The surface this nanobody covers on its target, a chitin-binding type-4 domain-containing protein from Pancrustacea, is a helical patch flanked by loops and strands, with aromatic side chains lying among charged ones. All structures and binding outcomes here come from computation rather than experiment.

Target sequence: MSYTQCLIVLLSINIRNWQVEAHGRLLEPPMRASIWRFPEFDHLNPPVEYDDDAFWCGNMVTQHNQNGGKCGVCGDNWADKAPRSHEDGGTYGKGIIVRNYTAGQVIPIKVELTGAHDGYFEYRICPRNSRSDPETEECFKKNILHHADGSGTKQPASRRKGLYVTKLKLPFTIKCTRCVLQWHYLTGNNWGNCGNGTNAVGCGPQETFRGCADIGIY

Starting nanobody: EVQLVESGGGLVQPGGSLRLSCAASGFTFSDYIDHWVRQAPGKGLEWIGRIKDDGSIRYAPSLKSLVTISRDNSKNTLYLQMNSLRAEDTATYYCVRLEFLEGYYFHDHWGQGTTVTVSS

Predicted structure:
Amino acid sequence: MSYTQCLIVLLSINIRNWQVEAHGRLLEPPMRASIWRFPEFDHLNPPVEYDDDAFWCGNMVTQHNQNGGKCGVCGDNWADKAPRSHEDGGTYGKGIIVRNYTAGQVIPIKVELTGAHDGYFEYRICPRNSRSDPETEECFKKNILHHADGSGTKQPASRRKGLYVTKLKLPFTIKCTRCVLQWHYLTGNNWGNCGNGTNAVGCGPQETFRGCADIGIY
Amino acid sequence: EVQLVESGGGLVQPGGSLRLSCAASGFTFSDYIDHWVRQAPGKGLEWIGRIKDDGSIRYAPSLKSLVTISRDNSKNTLYLQMNSLRAEDTATYYCVRLEFLEGYYFHDHWGQGTTVTVSS
Repeated sequence: MSYTQCLIVLLSINIRNWQVEAHGRLLEPPMRASIWRFPEFDHLNPPVEYDDDAFWCGNMVTQHNQNGGKCGVCGDNWADKAPRSHEDGGTYGKGIIVRNYTAGQVIPIKVELTGAHDGYFEYRICPRNSRSDPETEECFKKNILHHADGSGTKQPASRRKGLYVTKLKLPFTIKCTRCVLQWHYLTGNNWGNCGNGTNAVGCGPQETFRGCADIGIY
Repeated sequence: EVQLVESGGGLVQPGGSLRLSCAASGFTFSDYIDHWVRQAPGKGLEWIGRIKDDGSIRYAPSLKSLVTISRDNSKNTLYLQMNSLRAEDTATYYCVRLEFLEGYYFHDHWGQGTTVTVSS
């Protein structure tokens, strides 16, 4: 295979740059950008997004150099106007509740990594009861979910592509008719400054991915 | 081993029609969904429509009156009929097949694309 053939293939599918950057999507519960993959929602005509594994805050440079490390709560470029594409009211934020749970329930989670760069996942919930309730970083930060097995709040990722599964314990104190579950992936394979005079893999800025799913908790 | 091969692209005059084909081979799964997607030079990907293995079809609203998706199961071939072509329809056209597994469609399989140029 010549360099020209490699360049043509990379240029013709350049929005699927899976060789250089991490990629992933939340599949259970189905995130807003991925509900079109599920036949149970076909009757709702959800918008199709084939790049539903690419919500990385714009890119490394955009997130860290232009936006001071900030990312849209659902993986959009922070500088985009609200509601951003993957936020409620955006292109993919149609208000479709994909799962209903009971407070205190142990729920299954599935994430697919199509580009895996170590690091970890964290899951957060923003309790909301209407589409006009705020969907903000502060709302998500208040409610970091714990794994049902008692291992804490972080799920390790590796360099393995494929399905990552866990179970989360929903708090007994959170009930909401239009809750938002955030999947947050912080990678760990980029070289950077550790802040102590050394540099290492996993130090400094890393890639961030996020996906948001609309759920009910009763 | 799995393969999707698009064909039927080429140079066509404005107002013309063109039928693209996508031949599928090497797939062992029986439940799937097929999409047509295009990419104009310097632009992002644009979803055209999809057909499920049960024959149901959905189109992008902006293209609904201009295109028709069909499939010949005996040839394992997907088709895209395009009518009244305009310069903005110049693009590389891809077929994508997704496996249905565990309740959803994933494992996106892409063809190499076929190029359509609409020009006088």

Numbering is sequential along each chain, not by an antibody scheme. Each design is compared with the parent sequence, the best one so far.

## Design 1: K52Y

Problem: What does K52Y do in the binder's CDR2?

Solution: Predicted affinity stays about level, and K52 is kept. Lysine forms a salt bridge with target D42, while tyrosine hydrogen-bonds to that aspartate and rests against it. One interaction apparently compensates for the other.

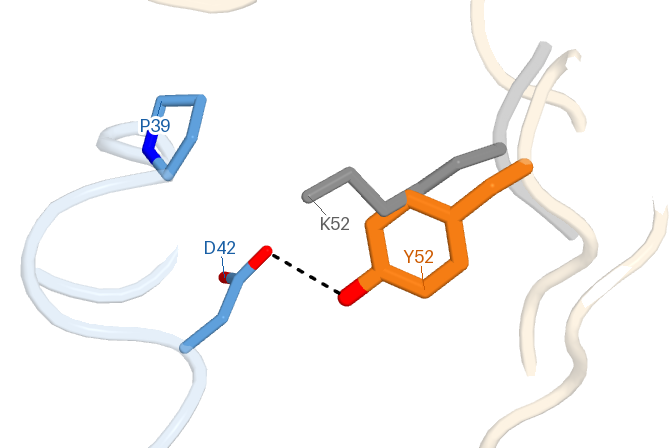
K52Y beside target P39 and D42, with the old side chain gray, the new one orange and target residues blue. These views use one predicted model apiece and draw its polar contacts as dashes; the description keeps to bonds found in a majority of the models.

## Design 2: Y105E

Problem: How does Y105E in CDR3 fare?

Solution: It underperforms in silico and is dropped. Y105 hydrogen-bonds through its backbone to target R37 and lies against R37 and P39. With glutamate, the binder cannot be placed reliably. Although an acid might seem to suit an arginine, the ring's packing is probably needed to hold the backbone in position.

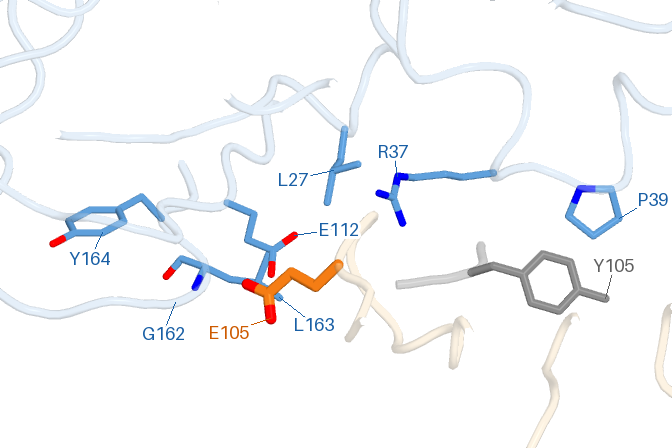
Y105E laid onto the parent's pose, near target L27, R37, P39 and E112.

## Design 3: Y105A/F106G

Problem: What follows when Y105A/F106G shrinks adjacent CDR3 side chains?

Solution: Predicted affinity falls sharply, so the parent sequence stands. The substitutions remove both the tyrosine ring lying on target R37 and P39 and a phenylalanine that only grazes target R37 and E112. No dependable binding mode emerges. Lost packing and a more flexible loop could both contribute.

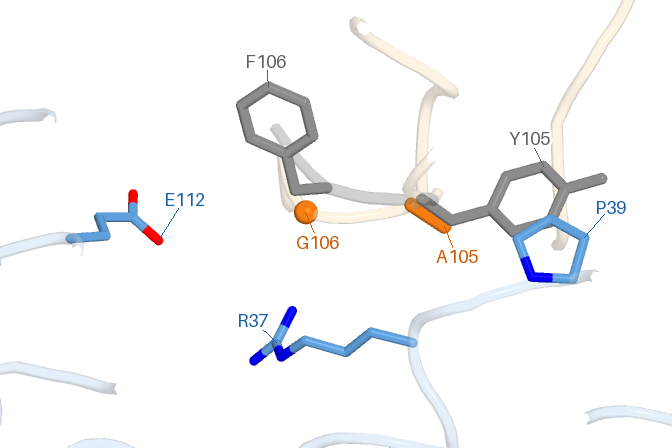
Y105A/F106G with target R37, P39 and E112.

## Design 4: L98M

Problem: Does L98M, early in CDR3, make a difference?

Solution: The design performs much like its parent in silico, and L98 stays. Leucine contacts target W36, and the longer methionine also reaches target Y50. Either hydrophobic side chain seems adequate beside these aromatics.

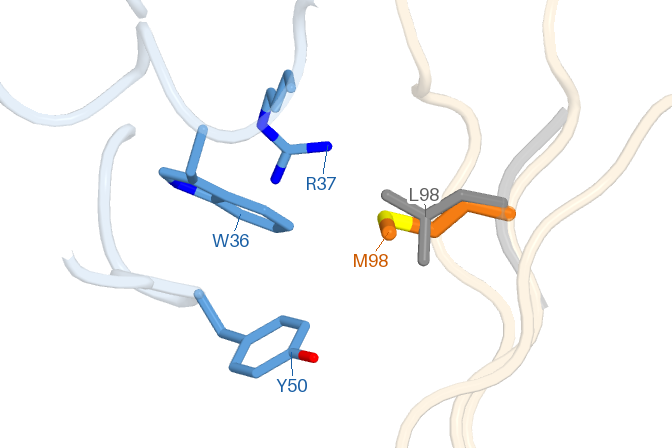
L98M with target W36, R37 and Y50.

## Design 5: Y104I

Problem: Y104I swaps a CDR3 ring for a branched aliphatic group. What is the effect?

Solution: It is predicted to stabilize the complex and enters the parent sequence. Tyrosine touches target L27, R37 and F38. Isoleucine retains only F38, while binder framework residue L45 gains contact with target D51. A compact side chain may let the binder settle better, though the contacts alone do not explain the gain.

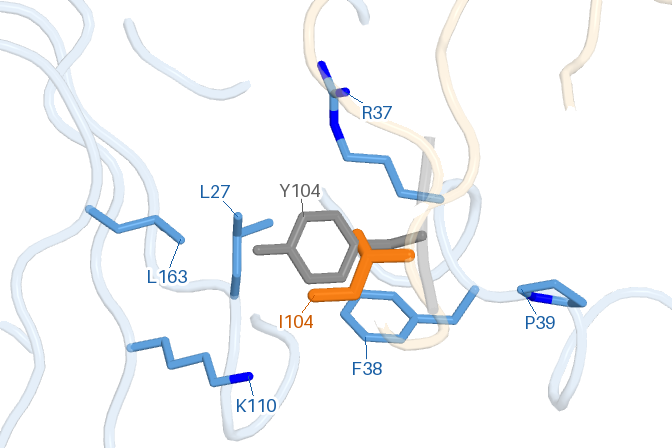
Y104I among target L27, R37, F38 and P39.

## Design 6: R50Y/D108Y

Problem: What happens when R50Y/D108Y replaces charges in CDR2 and CDR3 with tyrosines?

Solution: This is expected to be a much weaker binder and is set aside. In the parent, binder R50 brushes target D42, and binder D108 forms a salt bridge with target R37. The variant has no trustworthy placement. Losing that bridge is a plausible cause, but the substitutions' effects cannot be separated.

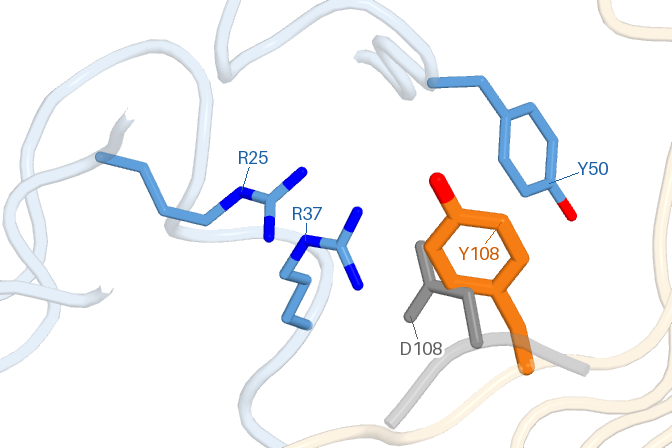
D108Y with target R25, R37 and Y50.

## Design 7: R58F

Problem: How does the complex respond to R58F in CDR2?

Solution: Predicted affinity falls, leaving the parent sequence unchanged. Arginine lies along target N45 and P46 and hydrogen-bonds to the P46 backbone. Phenylalanine, whose ring cannot donate that bond, keeps only N45. The binder moves: its Y105 gains a hydrogen bond to target D42, but its V96 and L98 leave target Y50, and its E102 loses a salt bridge to target K110. Arginine appears to anchor this parent's orientation.

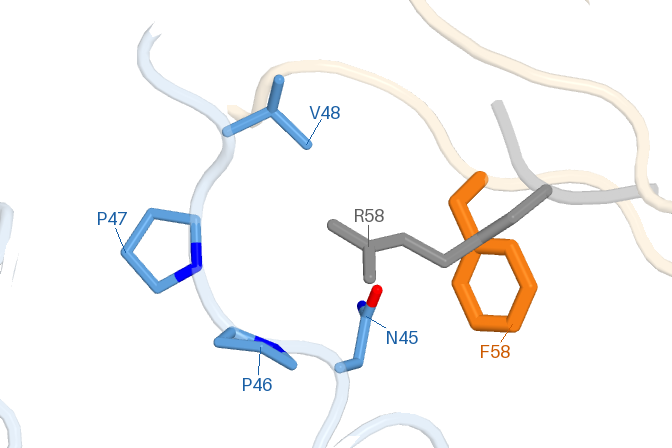
R58F beside target N45, P46, P47 and V48.

## Design 8: I33A/E102G

Problem: What comes of I33A/E102G, in CDR1 and CDR3?

Solution: The pair is predicted to destabilize the complex and is not adopted. Binder position 33 makes no lasting target contact either way, whereas glycine at 102 removes the salt bridge to target K110. As the binder repositions, its F106 meets target E112, but its L45, R58 and L98 lose packing against target D51, N45 and Y50, respectively. The missing charge pair may be responsible, although E102G is not tested alone.

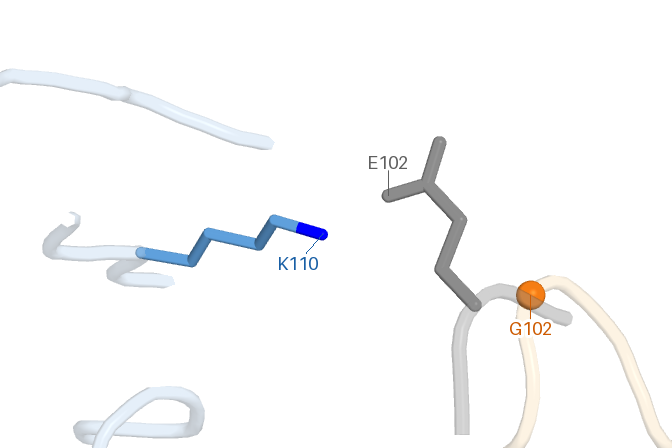
E102G with target K110.

## Design 9: R50I

Problem: Where does R50I, in the binder's CDR2, leave the design?

Solution: It underperforms in silico, so R50 remains. Arginine only skims target D42, and isoleucine has no persistent partner. Binder L45 and L98 also lose target D51 and Y50, respectively. A positive charge near D42 may help even without close contact.

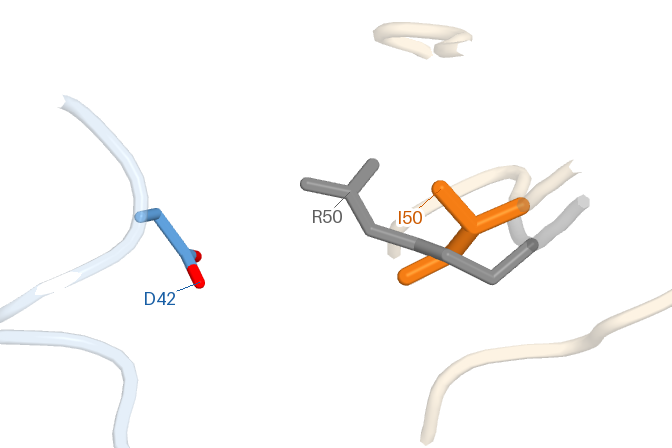
R50I with target D42.

## Design 10: Y105D

Problem: What does Y105D do to predicted affinity?

Solution: It falls steeply, and tyrosine is retained. The parent's Y105 sits against target R37 and P39, but the aspartate variant yields no convincing arrangement. Like glutamate, aspartate lacks a broad packing face and is costly to bury, which may explain both results.

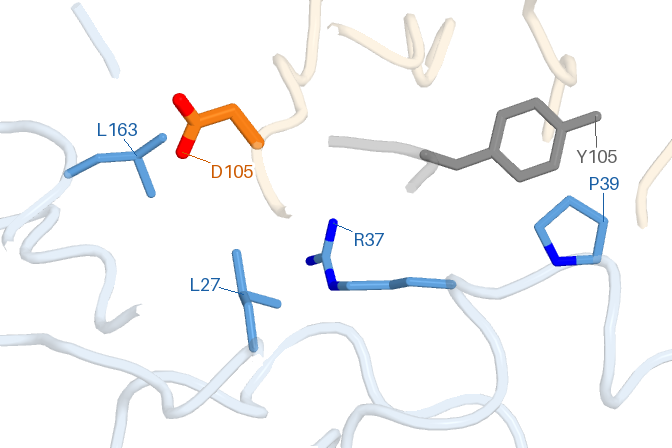
Y105D laid onto the parent's pose, with target L27, R37, P39 and L163.

## Design 11: D53S

Problem: D53S removes a negative charge from CDR2. How does it compare?

Solution: Predicted affinity is essentially unchanged, and D53 stays. Neither side chain steadily engages the target. Binder F106 gains target E112, while binder L45 leaves target D51 and binder V96 and L98 leave target Y50. Such contacts can evidently change with little net effect.

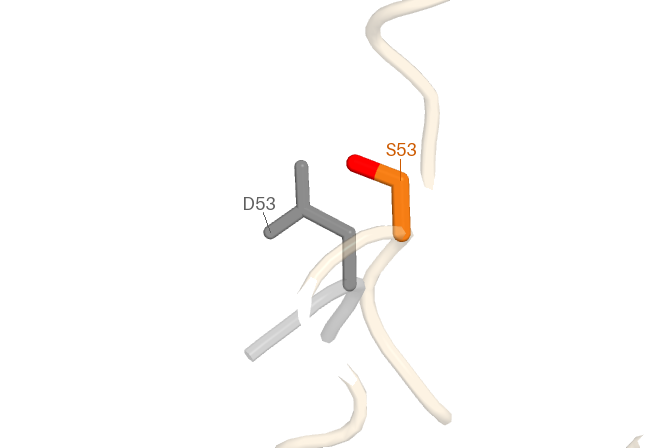
D53S, with no target residue close enough to draw.

## Design 12: F106L

Problem: What is the result of F106L in CDR3?

Solution: It outperforms the parent sequence by a wide margin in silico and is carried forward. Phenylalanine contacts target L163, whereas leucine meets target L27, and binder I104 now reaches target R37. Binder L45, R58 and V96 give up packing against target D51, N45 and Y50, respectively. The smaller hydrophobic residue probably lets CDR3 fit more closely around L27 and R37.

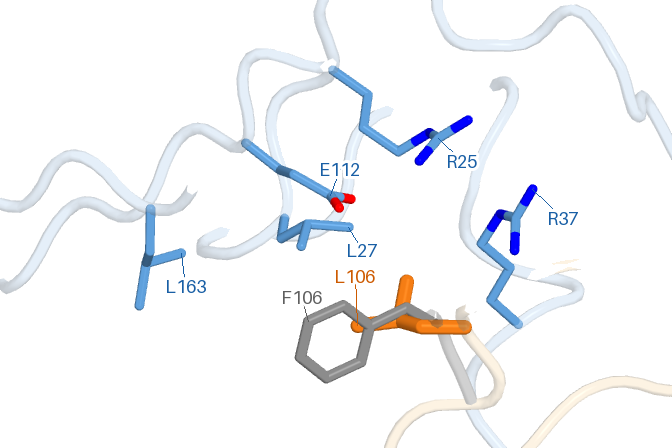
F106L among target R25, L27, R37, E112 and L163.

## Design 13: I33A/R58F

Problem: How does I33A/R58F behave in this parent sequence?

Solution: The design is expected to be a stronger binder and becomes the parent. Binder position 33 still has no steady partner. Here binder R58 lies against target D42 and hydrogen-bonds to its backbone, and phenylalanine keeps the packing without the bond. Unlike in Design 7, arginine is no longer holding target N45 and P46, which may make it easier to replace. Neither substitution can be credited alone.

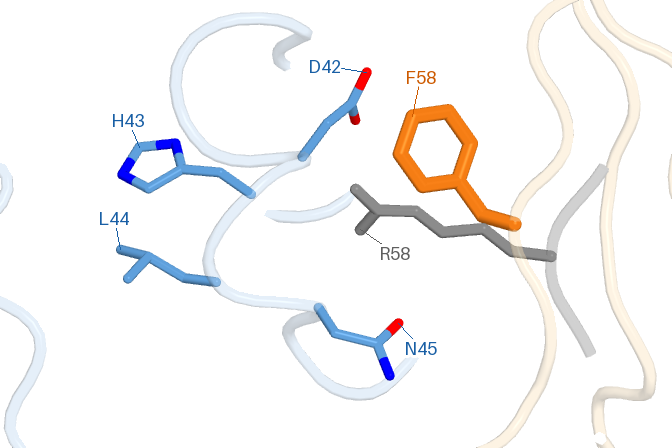
R58F beside target D42, H43, L44 and N45.

## Design 14: F58R/Y105T

Problem: F58R/Y105T restores the CDR2 arginine and puts threonine in CDR3. What happens?

Solution: The combination is predicted to destabilize the complex severely and is discarded. It removes the rings resting on target D42 and on target R37 and P39, and the binder's position becomes uncertain. The result fits the other replacements of Y105, though the reversion may contribute.

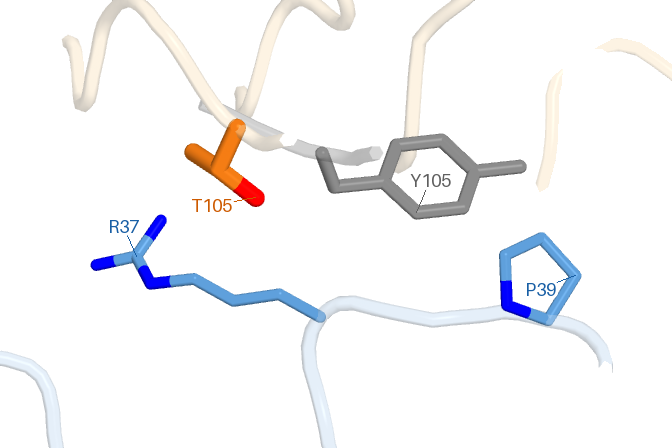
Y105T laid onto the parent's pose, with target R37 and P39.

## Design 15: R50Q

Problem: How does R50Q, a neutral polar substitution in CDR2, perform?

Solution: A weaker binder is expected, so arginine is kept. In this parent, binder R50 forms a salt bridge with target D42, while glutamine makes no sustained contact. Together with R50I, this suggests that the position needs arginine's charge or reach.

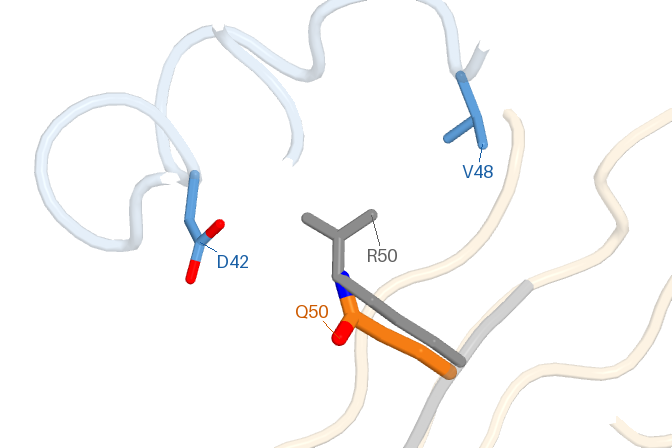
R50Q with target D42 and V48.

## What this target wants

The best overall is Design 13, which carries I33A/R58F/Y104I/F106L and far outperforms the start in silico.

Final sequence: EVQLVESGGGLVQPGGSLRLSCAASGFTFSDYADHWVRQAPGKGLEWIGRIKDDGSIFYAPSLKSLVTISRDNSKNTLYLQMNSLRAEDTATYYCVRLEFLEGIYLHDHWGQGTTVTVSS

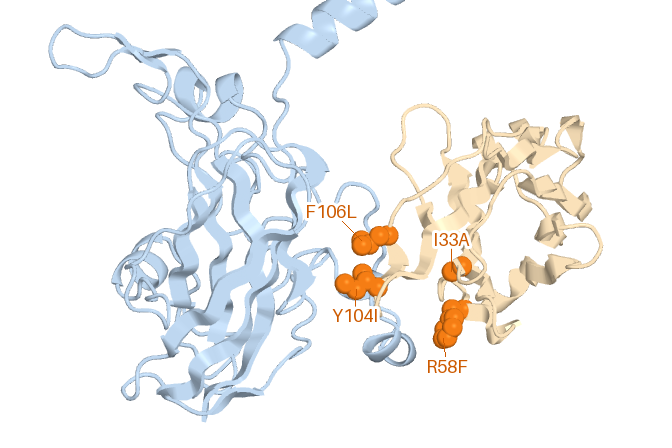
The final complex, with the target pale blue, the binder pale orange and side chains that differ from the start as orange spheres.

The predictions favor a CDR3 fitted around target R37. Binder Y105 supplies backbone hydrogen bonds to it and packing that extends to target P39, while binder D108 supplies an opposing charge. On either side of the tyrosine, aliphatic I104 and L106 are preferred to the starting aromatics, with I104 also covering target L27 and F38.

Around target D42, the favored binder offers positive R50 and K52, with tyrosine tolerated at 52. F58 is favored only in the design that also has A33 and L106. Binder position 98 accepts leucine or methionine against target W36, and binder H35, V37 and W110 surround target Y50.

The predictions argue against small or acidic residues at binder position 105 and against neutral replacements for R50. Less certainly, since the evidence comes from paired substitutions, they also discourage removing the acids at binder positions 102 and 108.